# Side-chain changes in a nanobody against a vitamin B12 transporter

The site posed a problem of mixed chemistry. Its β-strands placed acidic, basic and neutral polar side chains close to nonpolar ones, so a binder had to accommodate charge, hydrogen bonding and shape on one surface. The target was the vitamin B12 (cobalamin) outer membrane transporter of Gammaproteobacteria, possibly only part of that protein, and the binder was a 116-residue nanobody. All structures and binding outcomes were computed, and none was tested experimentally.

Target sequence: MNWRISGYRNDVSDLIDYDDHTLKYYNEGKARIKGVEATANFDTGPLTHTVSYDYVDARNAITDTPLLRRAKQQVKYQLDWQLYDFDWGITYQYLGTRYDKDYSSYPYQTVKMGGVSLWDLAVAYPVTSHLTVRGKIANLFDKDYETVYGYQTAGREYTLSGSYTF

Starting nanobody sequence: QVQLVESGGGLVQPRGSLRLSCAASGFTFRIRRMSWYRQAPGKEREMVSTIRILFGDTNYSDSVKGRFTISRDNAKNTVYLHMNSLKPEDTAVYYCNARTPDGDPWGQGTQVTVSS

Predicted structure:
Amino acid sequence: MNWRISGYRNDVSDLIDYDDHTLKYYNEGKARIKGVEATANFDTGPLTHTVSYDYVDARNAITDTPLLRRAKQQVKYQLDWQLYDFDWGITYQYLGTRYDKDYSSYPYQTVKMGGVSLWDLAVAYPVTSHLTVRGKIANLFDKDYETVYGYQTAGREYTLSGSYTF
Amino acid sequence: QVQLVESGGGLVQPRGSLRLSCAASGFTFRIRRMSWYRQAPGKEREMVSTIRILFGDTNYSDSVKGRFTISRDNAKNTVYLHMNSLKPEDTAVYYCNARTPDGDPWGQGTQVTVSS
């Protein structure tokens, strides 16, 4: 079993930032970014597990307001296993609460975007000693979500590929 | 059994670039992940970057994010580490590792030295 946990703080100064009242950019912006990261990788029987957790509190250090488009919590879980000659994989990803601005009318308002859980599935099969075929389904449950307010991301996607080794 | 052979190490000036290669041979279709590790003199071996073969997902240590890129060529069973903006702190022996159901083999290592 391999694991790691770490904490961090990053104080950033002289950011180029935008003032909604003057409608001008300025370079005296400051940010404070604090967080905790944890990761683990381990096996249970034929299953290989990789899990990570990220918590981040990213704020404008002057106004003490959340920075935009940053998920406060993120979870990622990866599972790999073999069944017969098939190599299987699952990726689970949780994107927590994010903030963005609604630019549709002035004055611009901060909006809260809720969390989303996404699942990906993939499989590989060695058709011959030289040819492997792979299939992948991204966003398995066809979730609708946004990472930028007002812009919907792609839904479920399918990929089929082959590779040949000489 | 999977065998790994690293290449591409050498002496480079600060802010220079190198590309490391790790060629895999044997039963390579069973490789789940390939990773780069490094070990500086007197220090413990540390993860640098990893790629998950089935999904193509990549991970990087904080010390190399934005400077190093891992990539793969499945047709050649080769994984690359593109190292840019090199610093003296990157001086180490770089090792390739694979995760397979039958074991986690290591390569022999390749020396990277960043000096003025």
């Amino acid at each position: 079993m391999n694991w790691r946990i770490s904490g961090y703080r990053n104080d950033v100064s002289d950011l180029i930032d935008y003032d909604d009242h003057t409608l001008k950019y300025y370079n005296e912006g400051k940010a404070r970014i604090k967080g905790v990261e944890a990761t683990a990788n381990f096996d249970t029987g034929p299953l290989t597990h990789t899990v990570s957790y990220d918590y981040v509190d990213a704020r404008n250090a002057i106004t003490d307001t959340p920075l935009l488009r940053r998920a406060k919590q993120q979870v990622k879980y990866q599972l790999d296993w073999q069944l017969y000659d098939f190599d299987w994989g699952i990726t689970y990803q949780y994107l927590g609460t994010r903030y963005d601005k609604d630019y549709s009318s002035y004055p611009y308002q901060t909006v809260k975007m809720g969390g989303v859980s996404l699942w990906d599935l993939a499989v590989a099969y060695p058709v011959t000693s030289h040819l492997t075929v792979r299939g992948k389904i991204a966003n398995l449950f066809d979730k609708d979500y946004e990472t930028v307010y007002g812009y919907q991301t792609a839904g479920r996607e399918y990929t089929l590929s082959g590779s040949y080794t000489f | 059994q999977v065998q790994l052979v690293e290449s591409g190490g050498g002496l480079v000036q600060p802010r220079g670039s190198l590309r490391l290669s790790c060629a895999a041979s044997g039963f390579t279709f069973r490789i789940r992940r390939m990773s780069w590790y490094r070990q500086a003199p007197g220090k413990e071996r540390e993860m640098v970057s990893t790629i998950r073969i089935l999904f193509g997902d990549t991970n990087y240590s904080d010390s190399v994010k934005g400077r190093f890129t891992i990539s793969r060529d499945n047709a050649k069973n080769t994984v690359y580490l593109h190292m840019n903006s090199l610093k003296p702190e990157d001086t180490a022996v770089y090792y390739c590792n694979a995760r397979t159901p039958d074991g986690d083999p290591w390569g022999q290592g390749t020396q990277v030295t960043v000096s003025s």

Residues were numbered sequentially along each chain, not by an antibody scheme. Every change was made in the nanobody, and each variant was compared with the parent sequence, meaning the best design up to that point.

## R99Y

R99Y, compared with the starting sequence, was predicted to enhance affinity for the target. In CDR3, Arg99 had formed a salt bridge with target Asp43 and a hydrogen bond with Asn41. Tyr99 instead hydrogen-bonded to target Asn2 and lay against Asn41 and Thr48. A neutral side chain may have suited this largely polar patch better, although the pose also shifted and altered contacts elsewhere. The variant became the parent sequence.

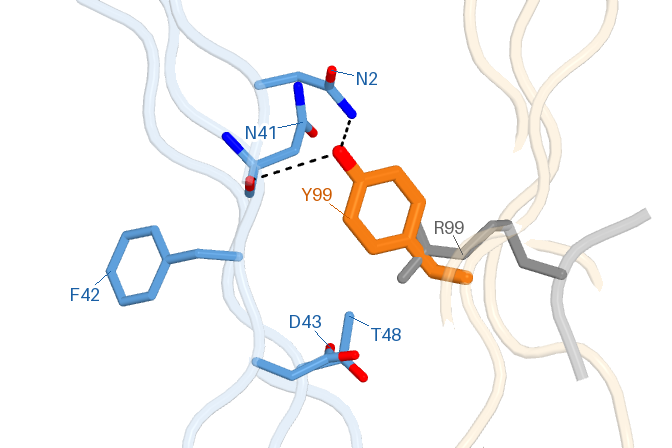
R99Y beside target Asn2, Asn41, Asp43 and Thr48, with the old side chain in gray, the new one in orange and target residues in blue. Each close-up shows one of several predicted models, with close polar atoms joined by dashes; the discussion ignores those that don't recur across predictions.

## L54G/Y99R

With L54G/Y99R in place, predicted binding fell sharply, and no reliable pose emerged. Leu54 in CDR2 had rested against target Asp87 and made a backbone hydrogen bond to Arg134, while the second change removed the Tyr99 contacts. Because Arg99 had been compatible with a bound pose in the starting design, the glycine was the likelier main cause, perhaps through lost packing and a looser loop.

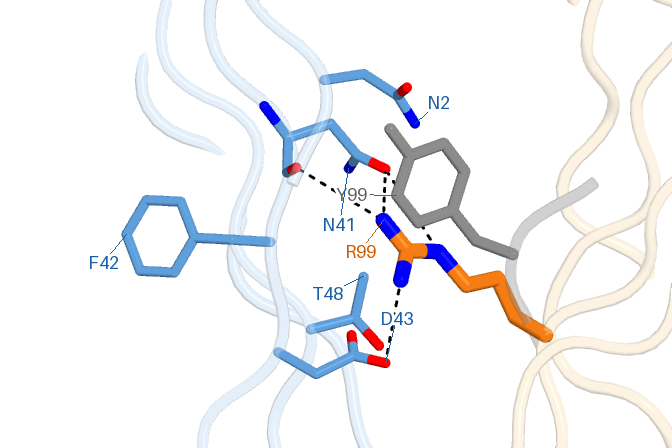
Y99R near target Asn2, Asn41, Asp43 and Thr48.

## R32Y/R33S

Owing to R32Y/R33S, the modeled complex weakened greatly and could not be placed with confidence. In CDR1, Arg32 had hydrogen-bonded to target Thr48 and the Pro46 backbone and lain against Asp80 and Trp81. Arg33 had paired with Asp80 and hydrogen-bonded to Thr50 and Gln78. Removing two positive charges beside Asp80 plausibly explained the loss, but their shares could not be separated.

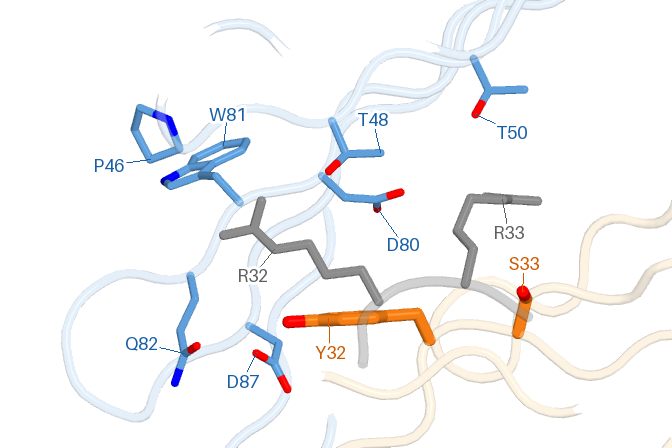
R32Y/R33S with target Pro46, Thr48, Thr50, Asp80 and Trp81.

## Y99K

The Y99K variant was predicted to bind the target worse than the parent sequence. Lys99 restored the salt bridge to target Asp43 and still touched Thr48, but gave up the tyrosine's contacts with Asn2 and Asn41, and the pose moved. Both basic residues tried here had now fared worse than tyrosine, suggesting that the ion pair did not repay the cost of desolvating a flexible, charged side chain.

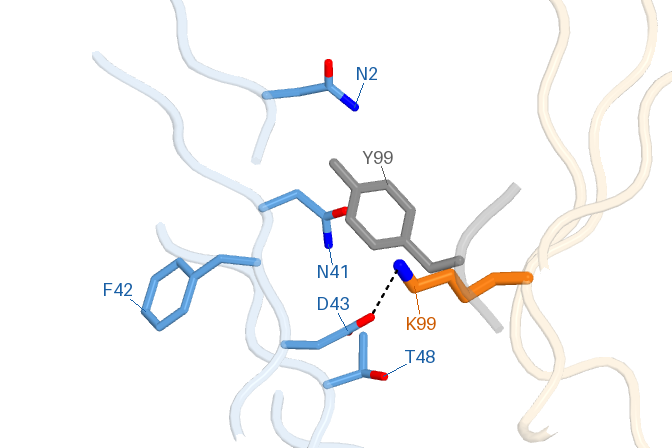
Y99K beside target Asn2, Asn41, Asp43 and Thr48.

## R33L

R33L, compared with the parent sequence, was predicted to roughly preserve affinity. Leu33 only grazed target Asn41 and Thr50, abandoning the arginine's salt bridge to Asp80 and hydrogen bonds to Thr50 and Gln78. Elsewhere, nanobody Asn59 gained a hydrogen bond to target Lys76. The Arg33 contacts thus appeared dispensable, possibly because nanobody Arg32 and Arg52 still flanked Asp80. With no clear gain, the change was not kept.

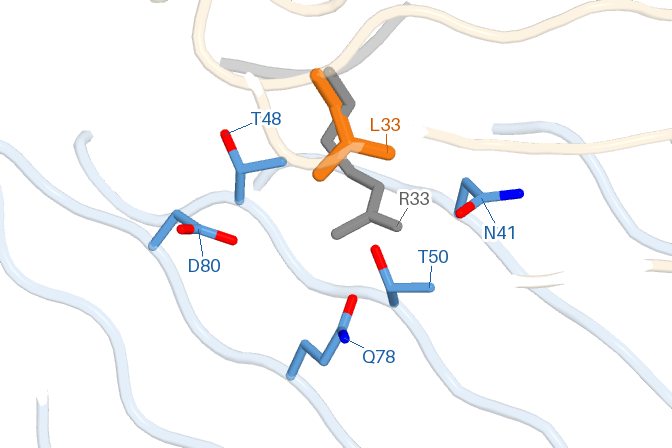
R33L with target Asn41, Thr50, Gln78 and Asp80.

## R30G/G56E

With R30G/G56E in place, predicted binding rose. The salt bridge from Arg30 in CDR1 to target Asp87 gave way to a backbone hydrogen bond from Gly30, while position 56 in CDR2 made no persistent contact before or after. The pose shifted, and nanobody Phe29 settled against target Asp87, Ala124 and Tyr125. Glycine may have let the loop approach more closely, although neither change was tested alone. Both were carried forward.

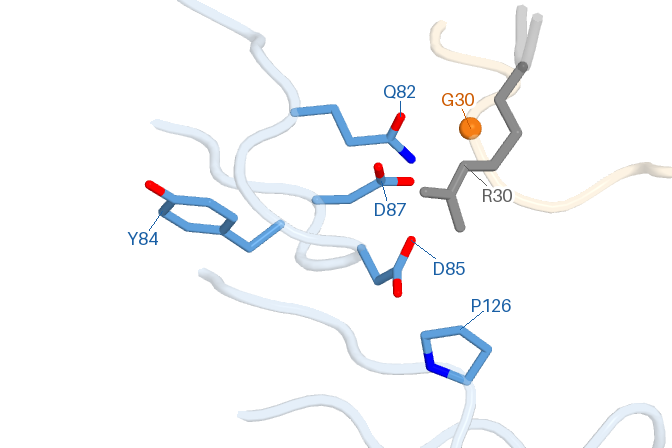
R30G near target Gln82, Asp85, Asp87 and Pro126.

## F55S/D57S

Owing to F55S/D57S, the computed complex weakened severely, leaving no dependable pose. Phe55 in CDR2 had covered target Gly89, Ile90, Thr91, Asp120, Leu121, Ala122 and Lys136. Asp57 had formed a salt bridge with target Lys76 and a hydrogen bond with Gln78. Serine offered neither a broad nonpolar face nor a negative charge, so either loss could have been responsible.

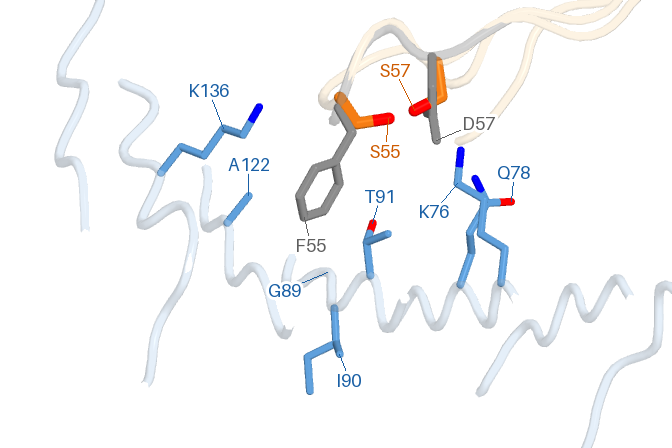
F55S/D57S laid onto the parent pose, with target Lys76, Gln78, Gly89, Ile90, Ala122 and Lys136.

## G30Y/D57S

For the G30Y/D57S variant, the prediction was much worse binding, and its placement was uncertain. Tyrosine added bulk where the Gly30 backbone had bonded to target Asp87, and serine removed the charge that had paired with Lys76. D57S had now appeared in two heavy losses, which suggested a role for Asp57, but each time another change could have accounted for the result.

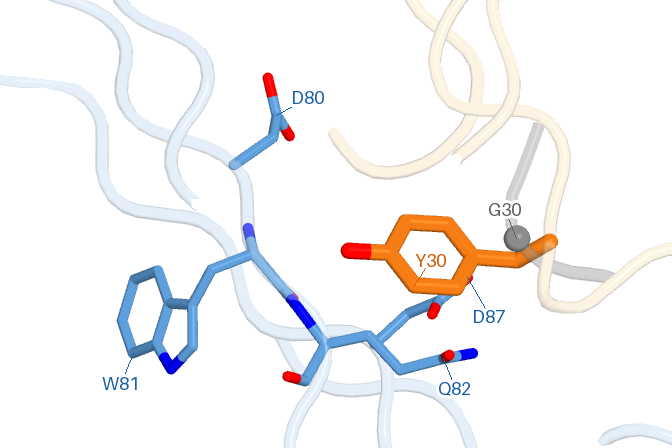
G30Y laid onto the parent pose, near target Asp80, Trp81, Gln82 and Asp87.

## F29H/Y99S

F29H/Y99S, compared with the parent sequence, was predicted to leave affinity about the same. Phe29 in CDR1 had contacted target Asp87, Ala124, Tyr125, Pro126 and Thr132. His29 kept Pro126 and added hydrogen bonds to Gln82 and the Asp85 backbone. Tyr99 had by then hydrogen-bonded to target Asp43 and leaned on Thr48, whereas Ser99 scarcely reached Thr48.

Nanobody Glu56 also gained a salt bridge to target Arg134, so new polar contacts may have offset the lost packing. Neither original side chain seemed essential, and the parent sequence was retained.

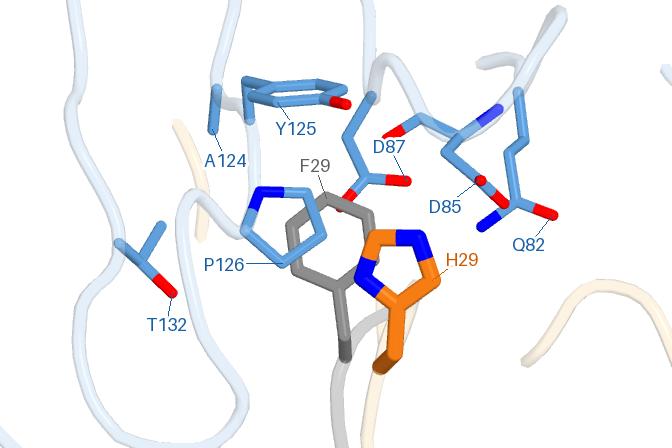
F29H with target Gln82, Asp85, Ala124, Tyr125 and Pro126.

## G30D/F55R

With G30D/F55R in place, predicted binding fell steeply, and the models gave no trustworthy pose. Aspartate brought a negative charge to the position that had bonded to target Asp87. Arginine replaced the Phe55 ring with a positive charge over a partly nonpolar patch that included target Ile90, Ala122 and Lys136. Repulsion and lost packing were both plausible, and the variant did not distinguish them.

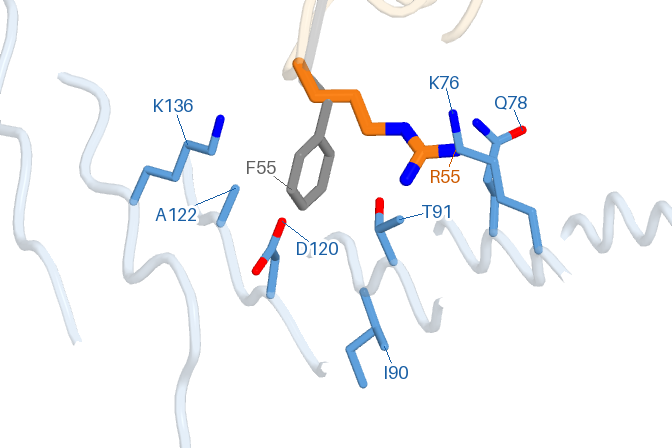
F55R laid onto the parent pose, with target Ile90, Thr91, Asp120, Ala122 and Lys136.

## G30V

Owing to G30V, the modeled complex weakened. Val30 lost the backbone hydrogen bond to target Asp87 and made no lasting contact of its own. Its neighbor Phe29 also came away from target Ala124, Tyr125 and Thr132. This single change supported the inference that glycine allowed a close fit of CDR1 that a branched side chain disturbed.

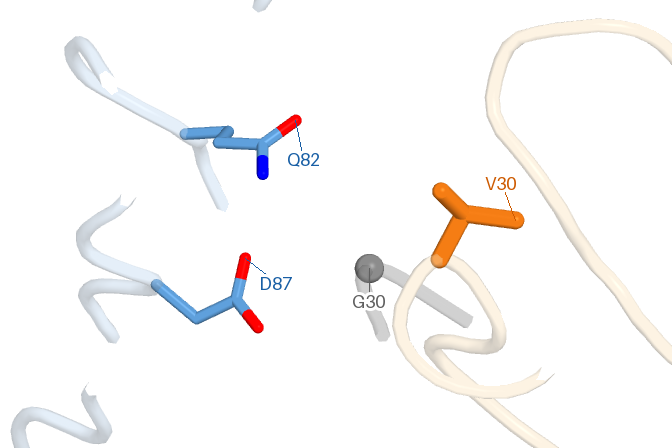
G30V near target Gln82 and Asp87.

## R32F/R52P

The R32F/R52P variant was predicted to bind far worse, and no convincing pose was found. Arg32 had contacted target Pro46, Thr48 and Asp80. Arg52 in CDR2 had formed a salt bridge with Asp80 and hydrogen bonds to Thr91 and the backbones of Leu79 and Ile90. Neither new side chain could donate such bonds, and proline may also have distorted the loop.

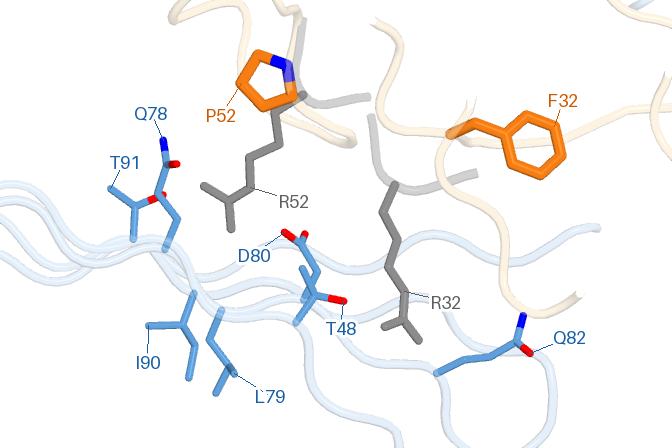
R32F/R52P laid onto the parent pose, with target Thr48, Leu79, Asp80, Ile90 and Thr91.

## T100D/G103S

T100D/G103S, compared with the parent sequence, was predicted to enhance affinity. Neither CDR3 position made steady contact with the target before or after, so direct contacts did not explain the gain. Elsewhere, nanobody Arg32 added a hydrogen bond to the target Asp80 backbone, and target Arg134 gained a backbone hydrogen bond from Ile53 and a salt bridge from Glu56. An indirect effect on loop shape or overall charge was possible. Both changes entered the parent sequence.

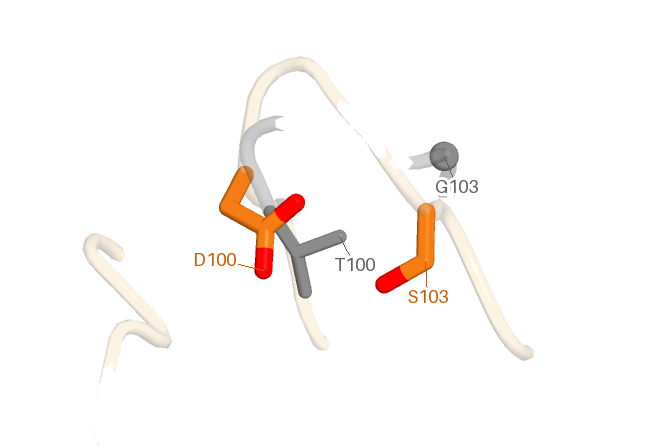
T100D/G103S, with no target residue near enough to be drawn.

## R32K/R52L

With R32K/R52L in place, predicted binding dropped markedly. Lys32 touched target Thr48 and Asp80 and paired with Asp87, but lacked the arginine's hydrogen bonds to Thr48 and the Pro46 and Asp80 backbones. Leu52 rested against target Thr50 and Gln78, without the salt bridge or hydrogen bonds of Arg52. The new contacts apparently could not replace this polar network.

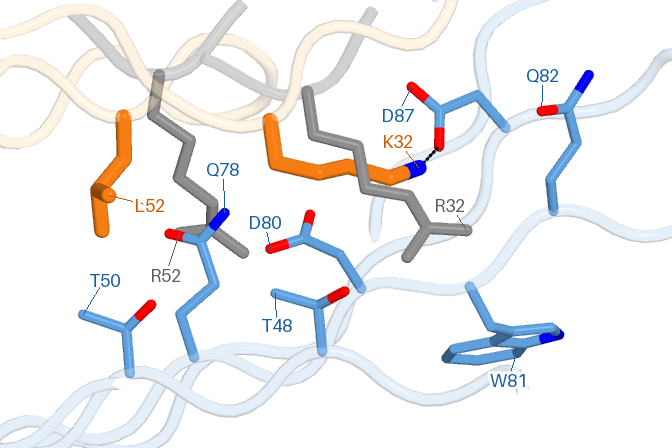
R32K/R52L with target Thr48, Thr50, Gln78, Asp80 and Asp87.

## R32K/R52K

Owing to R32K/R52K, the computed complex became much weaker and had no well-defined pose. Both positive charges remained, so charge alone seemed insufficient around target Asp80. Arginine's flat guanidinium group can donate hydrogen bonds to several spaced acceptors, as it had to the target backbone here, and lysine's single amino group probably could not match this. Whether one or both arginines were needed remained unresolved.

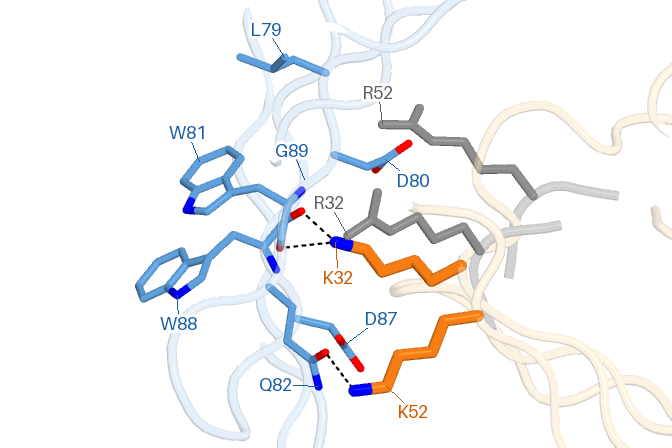
R32K/R52K near target Leu79, Asp80, Trp81 and Asp87.

## L54F

For the L54F variant, the models predicted far worse binding and settled on no credible pose. Leu54 had nestled against target Trp88, Ala122, Val123 and Arg134, with its backbone hydrogen-bonded to Arg134. Phenylalanine kept the nonpolar character but was larger and more rigid. Together with the earlier glycine variant, this suggested a space suited to a medium-sized aliphatic side chain.

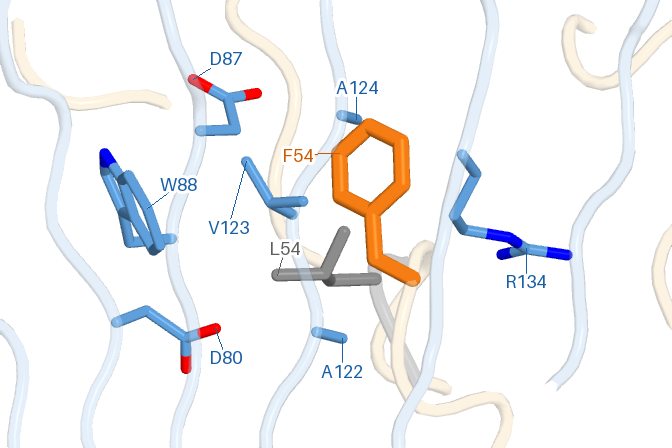
L54F laid onto the parent pose, with target Trp88, Ala122, Val123 and Arg134.

## The resulting design and the requirements of the site

The best design overall carried R30G/G56E/R99Y/T100D/G103S. It was predicted to bind far better than the starting nanobody, with a confidently modeled interface.

Final nanobody sequence: QVQLVESGGGLVQPRGSLRLSCAASGFTFGIRRMSWYRQAPGKEREMVSTIRILFEDTNYSDSVKGRFTISRDNAKNTVYLHMNSLKPEDTAVYYCNAYDPDSDPWGQGTQVTVSS

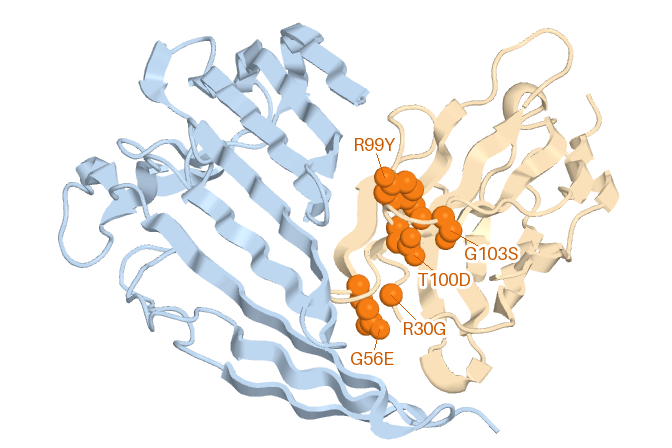
The final complex, with the target in pale blue, the nanobody in pale orange and side chains that differ from the start as orange spheres.

The predictions favored a polar core in which nanobody Arg32 and Arg52 engaged target Asp80 and the surrounding backbone. Beside it, they favored leucine at position 54 against target Trp88, Ala122 and Val123, the Phe55 ring across Gly89, Ile90 and Ala122, and an acidic residue at 57 facing Lys76. Of these positions, only 54 was tested alone, so support for the others came from paired changes and their contacts.

Around this core, the models preferred glycine at nanobody position 30, close to target Asp87, and tyrosine over a basic residue at 99. Glu56, Asp100 and Ser103 accompanied predicted gains without being individually established. Position 33 tolerated leucine, and His29 with Ser99 was tolerated as a pair.

The predictions argued against replacing the two core arginines, even with lysines, against enlarging or removing the side chain at 54, and against a small or charged residue at 55 or a bulky one at 30. Salt bridges alone were a poor guide, since both the first and second improvements gave one up, and the models appeared to reward close fit and backbone hydrogen bonding more consistently.